Q: Which surface of the target, a HicB domain-containing protein from Lactobacillaceae, does this antibody Fv cover?

The target sequence is: MANDQKDKRFLLRLDQALYDRLALEANRANQSVNMYIVSLLSENHGTKSFENRQIIGQTVSGADVNMDNGLVLVSGIYYRYLINDNSEVDDKAKYAVIEANGNILTLQKI

The starting antibody is: VH: QVQLVQSGAEVKKPGASVKVSCKASGYTFDALAVHWVRQAPGQGLEWMGRIFPEQGQTKYAPRLQDRVTMTRDTSTSTVYMELSSLRSEDTAVYYCARTGATPTAEGEFNDYWGQGTTVTVSS VL: DVVMTQSPLSLPVTLGQPASISCKSSQSLQNSRGENYLNWFQQRPGQSPRRLIYKASNRLSGVPDRFSGSGSGTDFTLKISRVEAEDVGVYYCMQSRKSPFTFGQGTRLEIK

Predicted complex (target, then binder):
């Protein structure tokens, strides 16, 4: 059978805290981490408005922004970021995700 | 392999402008950020600013913000730094440095540096 | 702007011996989660700069393990456990905590 041709394998890099949380949740669900991740991705498949609601409107700390490389950490996942008014990131401030375009998040200070 | 190729050396008079290009060569990854850093002869490094090539958003060092403009052409994987109203103290080697497109889980990033462009400002 | 001060500015070292470079910032480079946004760069003669260390102590891939970074807040150190001939060059610290990013004056490492 062609089952091996239907599976795609790739290296996924995760924040350690996110991995640990996923491993705990997978164990509680009696699943491998791989199966658990796949089930979460499958559950969210095909609903753009649900995915948009998951990220748009989330708040992040300015401390999760790395101005040097242009990444922001949101719930254990790194995204590219833009600040909507191009102001300097204040690591003591909070920012709302006001737009998501692919893996680029637009942040607004709140 | 990714290489960054900068435009060639330039000799300018005070008051003129210079535009330095920085192009990815070979197999090209999208850059997360592109920084410009300059180094006057026998001196240390000075950060000039950066651009996010995909959206074109820029941030400049305040000392230079009235004279520097950074732009990009995404179709050619090229970024540009233009410095106007040149003075003798702008004589330096100008470097571009592009952050690789793939972040790591630790937030590590890989840099690619251009070879440098010598700009000489003399009367 | 955050002022970065390196010492020494000139560092002659015998091959195989350790080297230590200090970097002090005029403001804390630590964010609210305790991460220190301090970087170390190497510039070999005639070459472009190369990042060695990010977030004070994290070595980039391909950087030999004889290089190590340490420190917190305003005081940081780069150490080379056993200097090799290819380590000759100028070393810069750079803060990326606040815009504009700023470099130290540089430390020229030379072999005696």
């Amino acid at each position: 059978m062609a089952n091996d041709q239907k599976d795609k394998r790739f290296l996924l890099r995760l924040d350690q805290a996110l991995y640990d949380r996923l491993a705990l949740e997978a164990n509680r669900a009696n699943q491998s981490v791989n199966m658990y991740i796949v089930s979460l991705l499958s559950e969210n498949h095909g609903t753009k408005s649900f995915e948009n609601r998951q990220i748009i409107g989330q708040t992040v700390s300015g401390a999760d922004v790395n101005m040097d490389n242009g990444l922001v950490l949101v719930s254990g996942i790194y995204y590219r970021y833009l600040i909507n008014d191009n102001s300097e990131v204040d690591d003591k401030a909070k920012y709302a995700v006001i737009e998501a375009n692919g893996n680029i998040l637009t942040l607004q200070k709140i | 392999q990714v290489q960054l190729v900068q435009s060639g050396a330039e000799v300018k008079k005070p008051g003129a402008s210079v535009k330095v290009s920085c192009k990815a060569s070979g197999y090209t990854f999208d850059a997360l950020a592109v920084h410009w850093v300059r180094q006057a002869p026998g001196q240390g490094l000075e950060w000039m600013g950066r651009i996010f090539p995909e959206q074109g958003q820029t941030k400049y060092a305040p000392r230079l913000q009235d004279r520097v403009t950074m732009t990009r052409d995404t179709s050619t994987s090229t970024v540009y730094m233009e410095l106007s109203s040149l003075r003798s103290e702008d004589t330096a080697v100008y470097y571009c440095a592009r952050t690789g497109a793939t972040p790591t889980a630790e937030g590590e990033f890989n840099d690619y540096w251009g070879q440098g462009t010598t700009v000489t400002v003399s009367s | 702007d955050v002022v970065m001060t390196q010492s020494p500015l000139s560092l002659p070292v015998t091959l195989g011996q350790p080297a230590s470079i200090s970097c002090k910032s005029s403001q804390s480079l630590q964010n609210s989660r305790g991460e220190n946004y301090l970087n170390w760069f190497q510039q070999r003669p005639g070459q472009s700069p190369r990042r060695l260390i990010y977030k004070a102590s994290n070595r980039l891939s391909g950087v030999p393990d004889r290089f190590s970074g340490s420190g917190s807040g305003t005081d940081f150190t780069l150490k080379i456990s056993r200097v090799e001939a290819e380590d000759v060059g100028v070393y810069y610290c750079m803060q990326s905590r606040k815009s504009p990013f700023t470099f130290g004056q540089g430390t020229r490492l030379e072999i005696k």

A: It covers a patch of strands, including target Leu71, Arg80 and Leu82, and the acidic stretches beside it, which carry Asp64, Asp68, Glu88 and Asp91. Numbering is sequential along each chain and follows no antibody scheme. All structures and effects here come from computation, not from experiment. Each design is compared with the baseline, the best design so far.

Q: Do heavy-chain Ala105Pro and Phe109His give the target a stronger partner than the starting antibody?

A: No, an equivalent one is predicted, so neither is kept. In CDR-H3, Phe109 rests against target Asp68 and Asn69, whereas histidine finds no steady contact. The pose shifts, and position 105 goes from grazing target Tyr78 to lying against Tyr19.

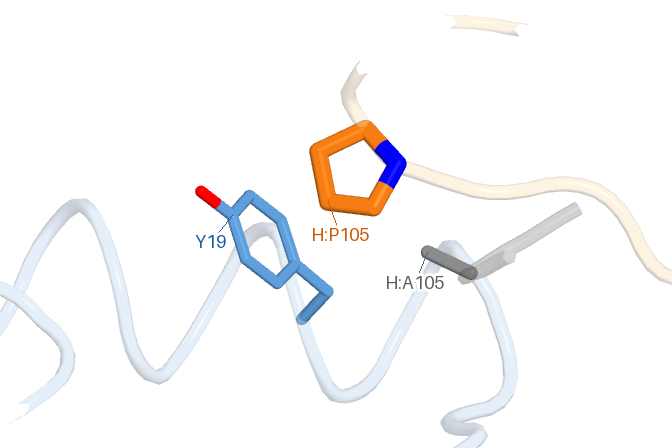
Heavy-chain Ala105Pro near target Tyr19, with the old binder overlaid on the new pose, the old side chain gray, the new orange and target residues blue. Here and below, any dashes link polar atoms that lie close in one sampled model; the text goes by what most predictions agree on, which may be fewer bonds.

Q: Is heavy-chain Ala105Pro alone worse at binding than the baseline?

A: Yes, it is predicted to be worse, with no reliable pose. Alanine makes little contact, so proline may be restricting the loop, a cost that Phe109His apparently offsets.

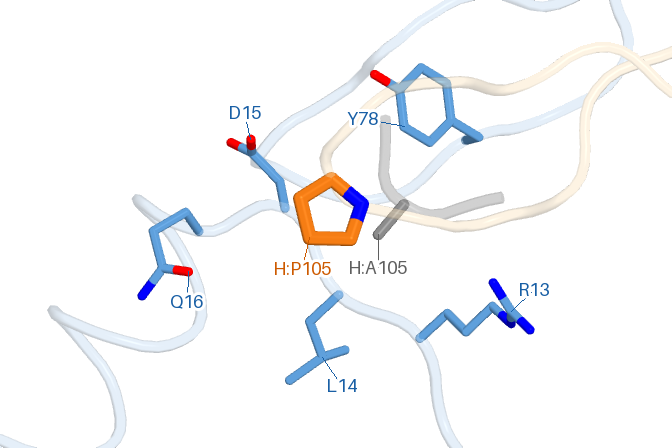
Heavy-chain Ala105Pro overlaid on the earlier pose, near target Arg13, Leu14, Asp15, Gln16 and Tyr78.

Q: What do heavy-chain Gln55Tyr and light-chain Phe101Tyr do to complex formation?

A: It is predicted to be strongly disfavoured. Heavy-chain Gln55 lies against target Leu82, and light-chain Phe101 against target Met67 and Asp68. The variant cannot be placed with confidence; either tyrosine might crowd its site.

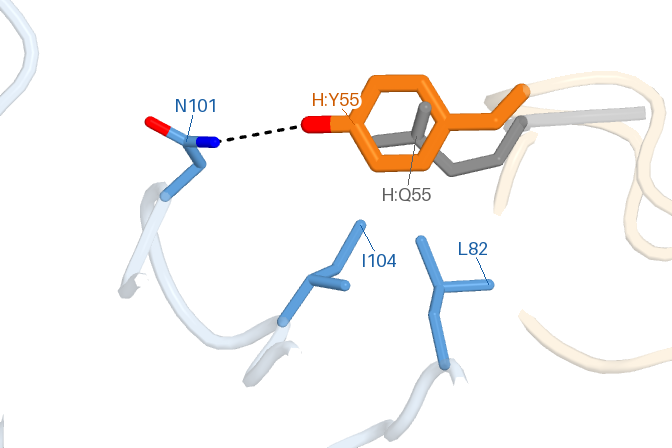
Heavy-chain Gln55Tyr with target Leu82, Asn101 and Ile104.

Q: Is binding increased, decreased or unchanged by heavy-chain Pro103Tyr?

A: Unchanged, in the prediction. This CDR-H3 proline only brushes target Tyr78, and tyrosine finds no lasting partner, suggesting that the position contributes little.

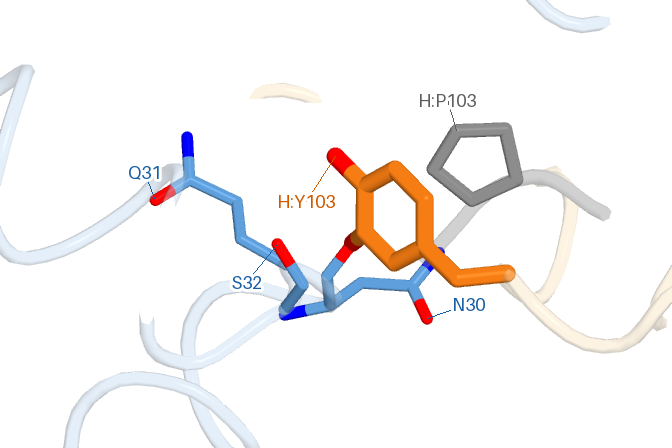
Heavy-chain Pro103Tyr near target Asn30, Gln31 and Ser32, with the old binder overlaid on the new pose.

Q: Does heavy-chain Lys59Tyr make a stronger partner?

A: No, the modelled partner is equivalent. In CDR-H2, lysine hydrogen-bonds to the backbone of target Asn86, while tyrosine lies along Asn86, Ser87 and Glu88. Heavy-chain Arg50 gains a salt bridge to target Glu88, but heavy-chain Thr58 loses its bond to target Asn86, so gains and losses may cancel.

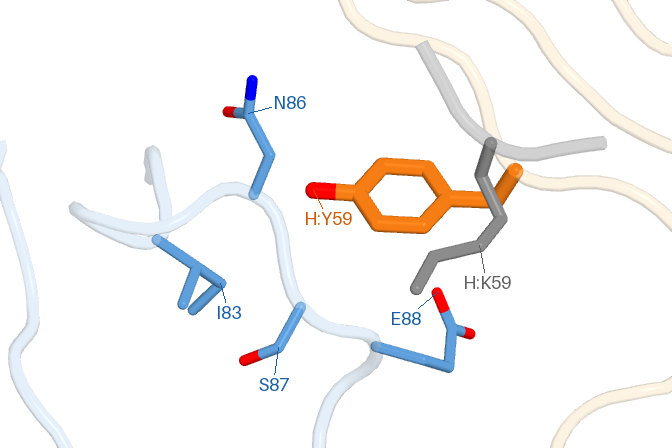
Heavy-chain Lys59Tyr with target Ile83, Asn86, Ser87 and Glu88.

Q: Does the heavy-chain Phe52Met design bind worse than the baseline?

A: No, it is computed to be equivalent. The CDR-H2 ring covers target Gly70 and Leu82, and methionine settles against Tyr81 in a shifted pose. A flexible hydrophobic side chain seems an adequate substitute. The starting antibody remains the baseline.

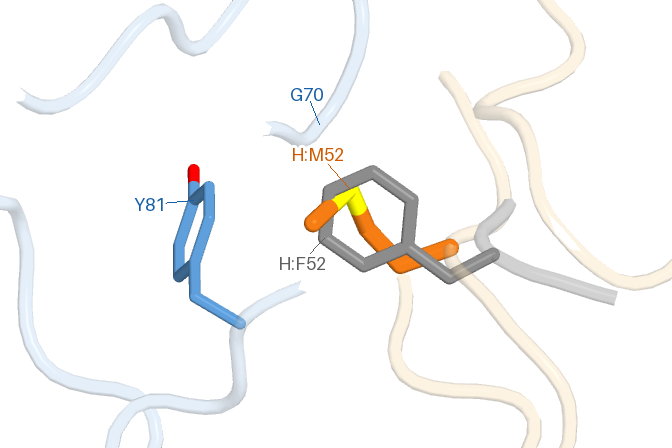
Heavy-chain Phe52Met near target Gly70 and Tyr81, with the old binder overlaid on the new pose.

Q: Predict how heavy-chain Phe109Asp with light-chain Arg33Asn affects complex formation.

A: It is predicted to be favoured, and both mutations enter the baseline. In CDR-L1, Asn33 replaces arginine's salt bridge to target Asp64 with hydrogen bonds to Asp64 and the Ala63 backbone, which may suit a short amide. Heavy-chain Asp109 gives up the ring's contacts with target Asp68 and Asn69, but heavy-chain Thr99 and Ala33 gain contacts there, and heavy-chain Asp30 pairs with target Arg13. Neither mutation can be credited alone.

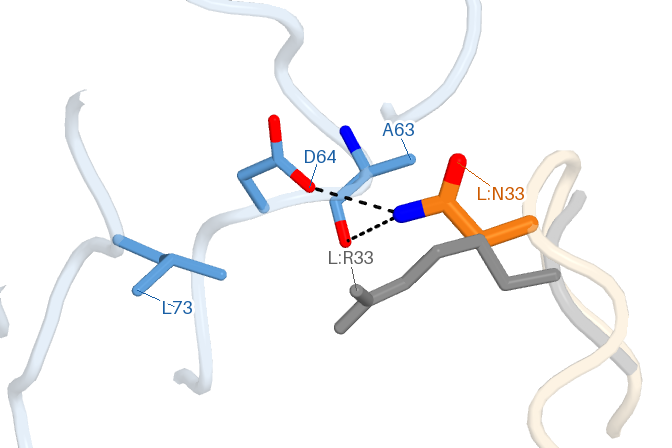
Light-chain Arg33Asn with target Ala63, Asp64 and Leu73.

Q: How would you classify the effect of heavy-chain Phe52Pro on binding?

A: Greatly decreased, by prediction. Phenylalanine now sits on target Gly70 and Tyr81, and the proline design has no dependable pose. Proline lacks the reach of phenylalanine or methionine and may also distort the backbone.

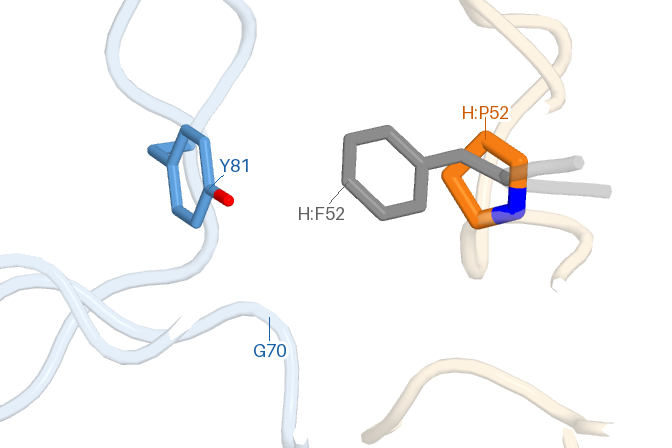
Heavy-chain Phe52Pro with target Gly70 and Tyr81.

Q: Do heavy-chain Lys59His and Ala105Tyr give the target a stronger partner?

A: No, a far weaker one is expected. Lys59 bonds to the backbone of target Asn86, while Ala105 has no stable contact. With no trustworthy pose for the variant, the contacts cannot say which mutation is responsible.

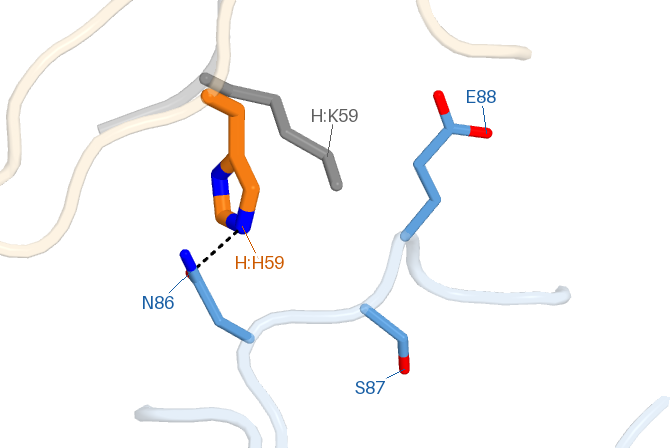
Heavy-chain Lys59His with target Asn86, Ser87 and Glu88.

Q: Is the design with heavy-chain Thr58Ser and light-chain Arg97Tyr a worse binder?

A: No, it is predicted to be better, and becomes the baseline. Heavy-chain Ser58 keeps threonine's backbone hydrogen bond to target Asn86. In CDR-L3, Tyr97 trades a salt bridge with target Asp91 for a hydrogen bond and close packing against that residue. This may be a snugger fit, though the serine could also contribute.

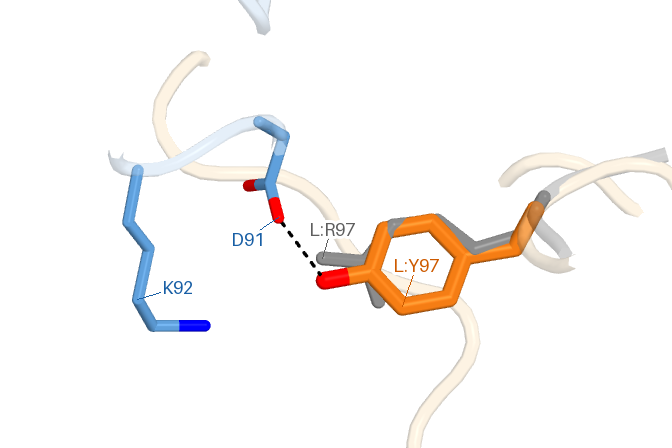
Light-chain Arg97Tyr with target Asp91 and Lys92.

Q: What happens to complex formation with light-chain Asn31Tyr and Tyr97Gly?

A: It is predicted to be heavily disfavoured. Tyr31 touches target Ala63 and Asp91 but lacks asparagine's bond to the Ala63 backbone. Glycine removes position 97's hold on target Asp91, and light-chain Ser32 loses a hydrogen bond there too. New packing elsewhere apparently cannot replace these polar contacts.

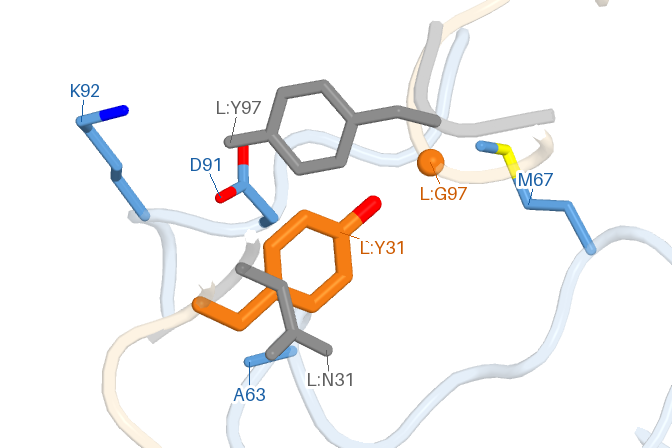
Light-chain Asn31Tyr and Tyr97Gly with target Ala63, Met67, Asp91 and Lys92.

Q: Classify the effect on binding of heavy-chain Gly100Ser with light-chain Phe101Leu.

A: Sharply decreased, as modelled. The serine gains a hydrogen bond to target Arg13, where glycine only skims Asn69. Leucine keeps the ring's contact with target Met67 but no longer reaches Asp68, and light-chain bonds to target Ala63 and Glu88 disappear. Losing either the ring or glycine's flexibility could be the cause.

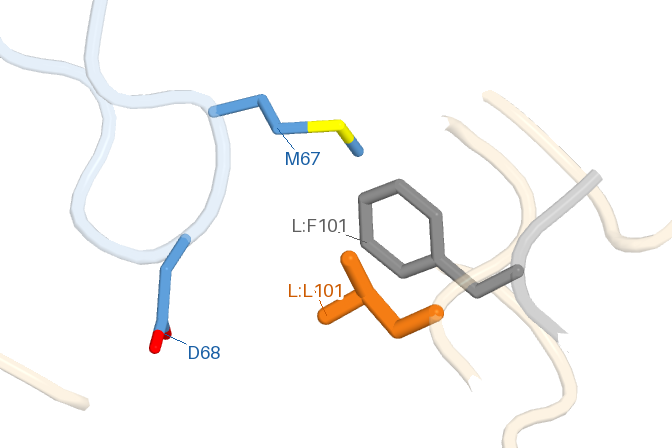
Light-chain Phe101Leu with target Met67 and Asp68.

Q: Does heavy-chain Asp30Trp make a stronger partner than the baseline?

A: No, an equivalent one is predicted, and aspartate stays. In this comparison both CDR-H1 side chains merely graze target Arg80, so the large ring seems to add nothing useful.

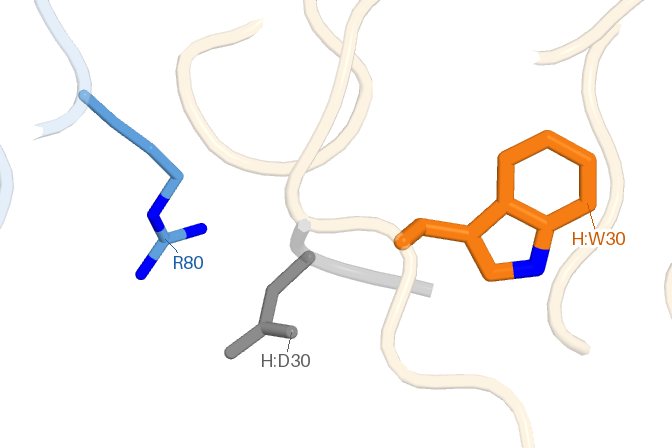
Heavy-chain Asp30Trp with target Arg80.

Q: Is binding worse with heavy-chain Glu54Asp and light-chain Glu35Phe?

A: Yes, it is computed to be worse. The shorter heavy-chain acid keeps the salt bridge to target Arg80 and the contact with Ile104, while light-chain position 35 loses a faint touch on target Ala63. Heavy-chain Gln55 loses its bond to the target Tyr81 backbone, but other contacts form, leaving no clear explanation.

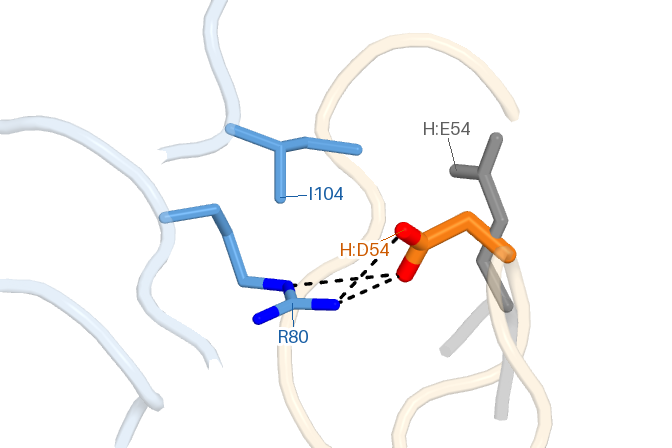
Heavy-chain Glu54Asp with target Arg80 and Ile104.

Q: Predict the effect of light-chain Ser99Tyr on complex formation.

A: It is predicted to be favoured, and the mutation joins the baseline. This CDR-L3 position keeps its backbone hydrogen bond to target Glu88, and the ring adds packing against Met67 and Glu88. Covering surface that serine cannot reach probably outweighs a lost bond between heavy-chain Thr99 and the target Asp68 backbone.

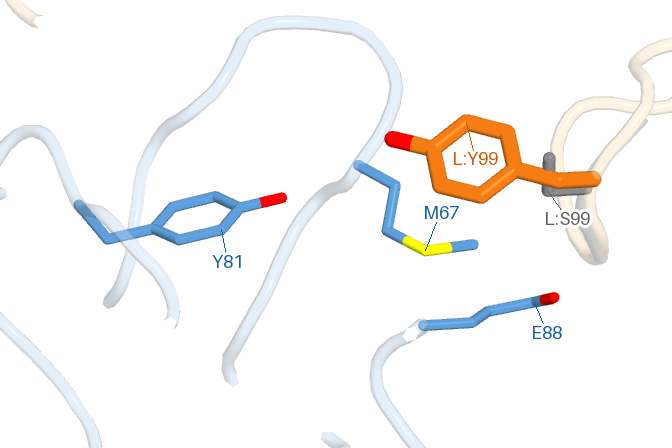
Light-chain Ser99Tyr with target Met67, Tyr81 and Glu88.

Q: On this baseline, does heavy-chain Phe52Pro leave binding increased, decreased or unchanged?

A: Greatly decreased, the prediction says. Proline loses the contacts with target Gly70 and Tyr81 and scarcely reaches Leu82. The pose shifts, and heavy-chain His35 loses a hydrogen bond to target Asp68 and heavy-chain Glu54 its salt bridge to target Arg80. A bulky residue here may help seat its neighbours.

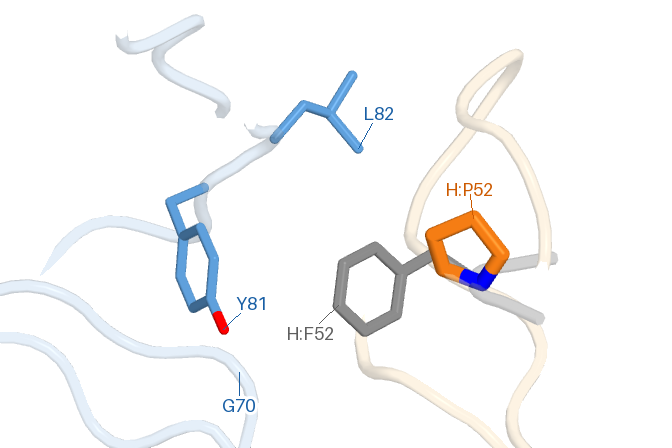
Heavy-chain Phe52Pro with target Gly70, Tyr81 and Leu82.

Q: Does light-chain Lys98Gln give the target a stronger partner?

A: No, a weaker one is predicted. Both residues only brush target Met67 and Glu88. Heavy-chain Leu32 loses its contact with target Arg80, but the local contacts do not explain the decline.

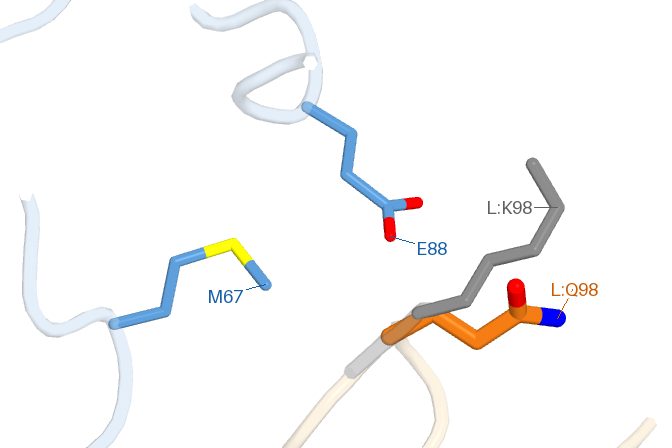
Light-chain Lys98Gln with target Met67 and Glu88.

Q: Which design is best overall?

A: The one carrying heavy-chain Thr58Ser and Phe109Asp with light-chain Arg33Asn, Arg97Tyr and Ser99Tyr. It is predicted to bind far better than the starting antibody, with a confidently modelled interface.

Its sequence is: VH: QVQLVQSGAEVKKPGASVKVSCKASGYTFDALAVHWVRQAPGQGLEWMGRIFPEQGQSKYAPRLQDRVTMTRDTSTSTVYMELSSLRSEDTAVYYCARTGATPTAEGEDNDYWGQGTTVTVSS VL: DVVMTQSPLSLPVTLGQPASISCKSSQSLQNSNGENYLNWFQQRPGQSPRRLIYKASNRLSGVPDRFSGSGSGTDFTLKISRVEAEDVGVYYCMQSYKYPFTFGQGTRLEIK

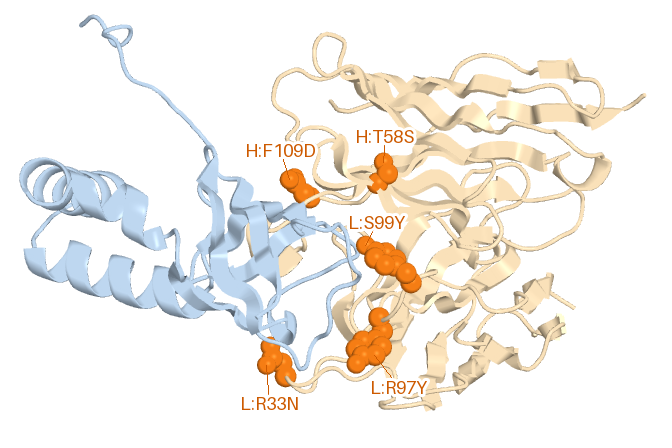
The final complex, with the target pale blue, the binder pale orange and side chains that differ from the start as orange spheres.

Q: What does this target want from a binder?

A: The predictions favour enclosing target Asp68 with hydrogen bonds from heavy-chain His35, a salt bridge from light-chain Arg51 and the ring of light-chain Phe101. Over the strands, they favour a sizeable hydrophobic side chain at heavy-chain 52, with heavy-chain Glu54 facing target Arg80 and heavy-chain 57 to 59 following target Asn86.

Near target Ala63, Asp64 and Asp91, the preferred designs use small polar residues at light-chain 31 to 33 and tyrosine at light-chain 97, so an acidic surface need not be met with arginine everywhere. The clearest single gain is tyrosine at light-chain 99, which adds packing while preserving a backbone bond.

The predictions argue against proline at heavy-chain 52, proline alone at heavy-chain 105 and glutamine at light-chain 98. Paired mutations also suggest caution in replacing light-chain Asn31, Tyr97 or Phe101. Large rings at marginal positions, such as heavy-chain 30 and 103, bring no expected benefit.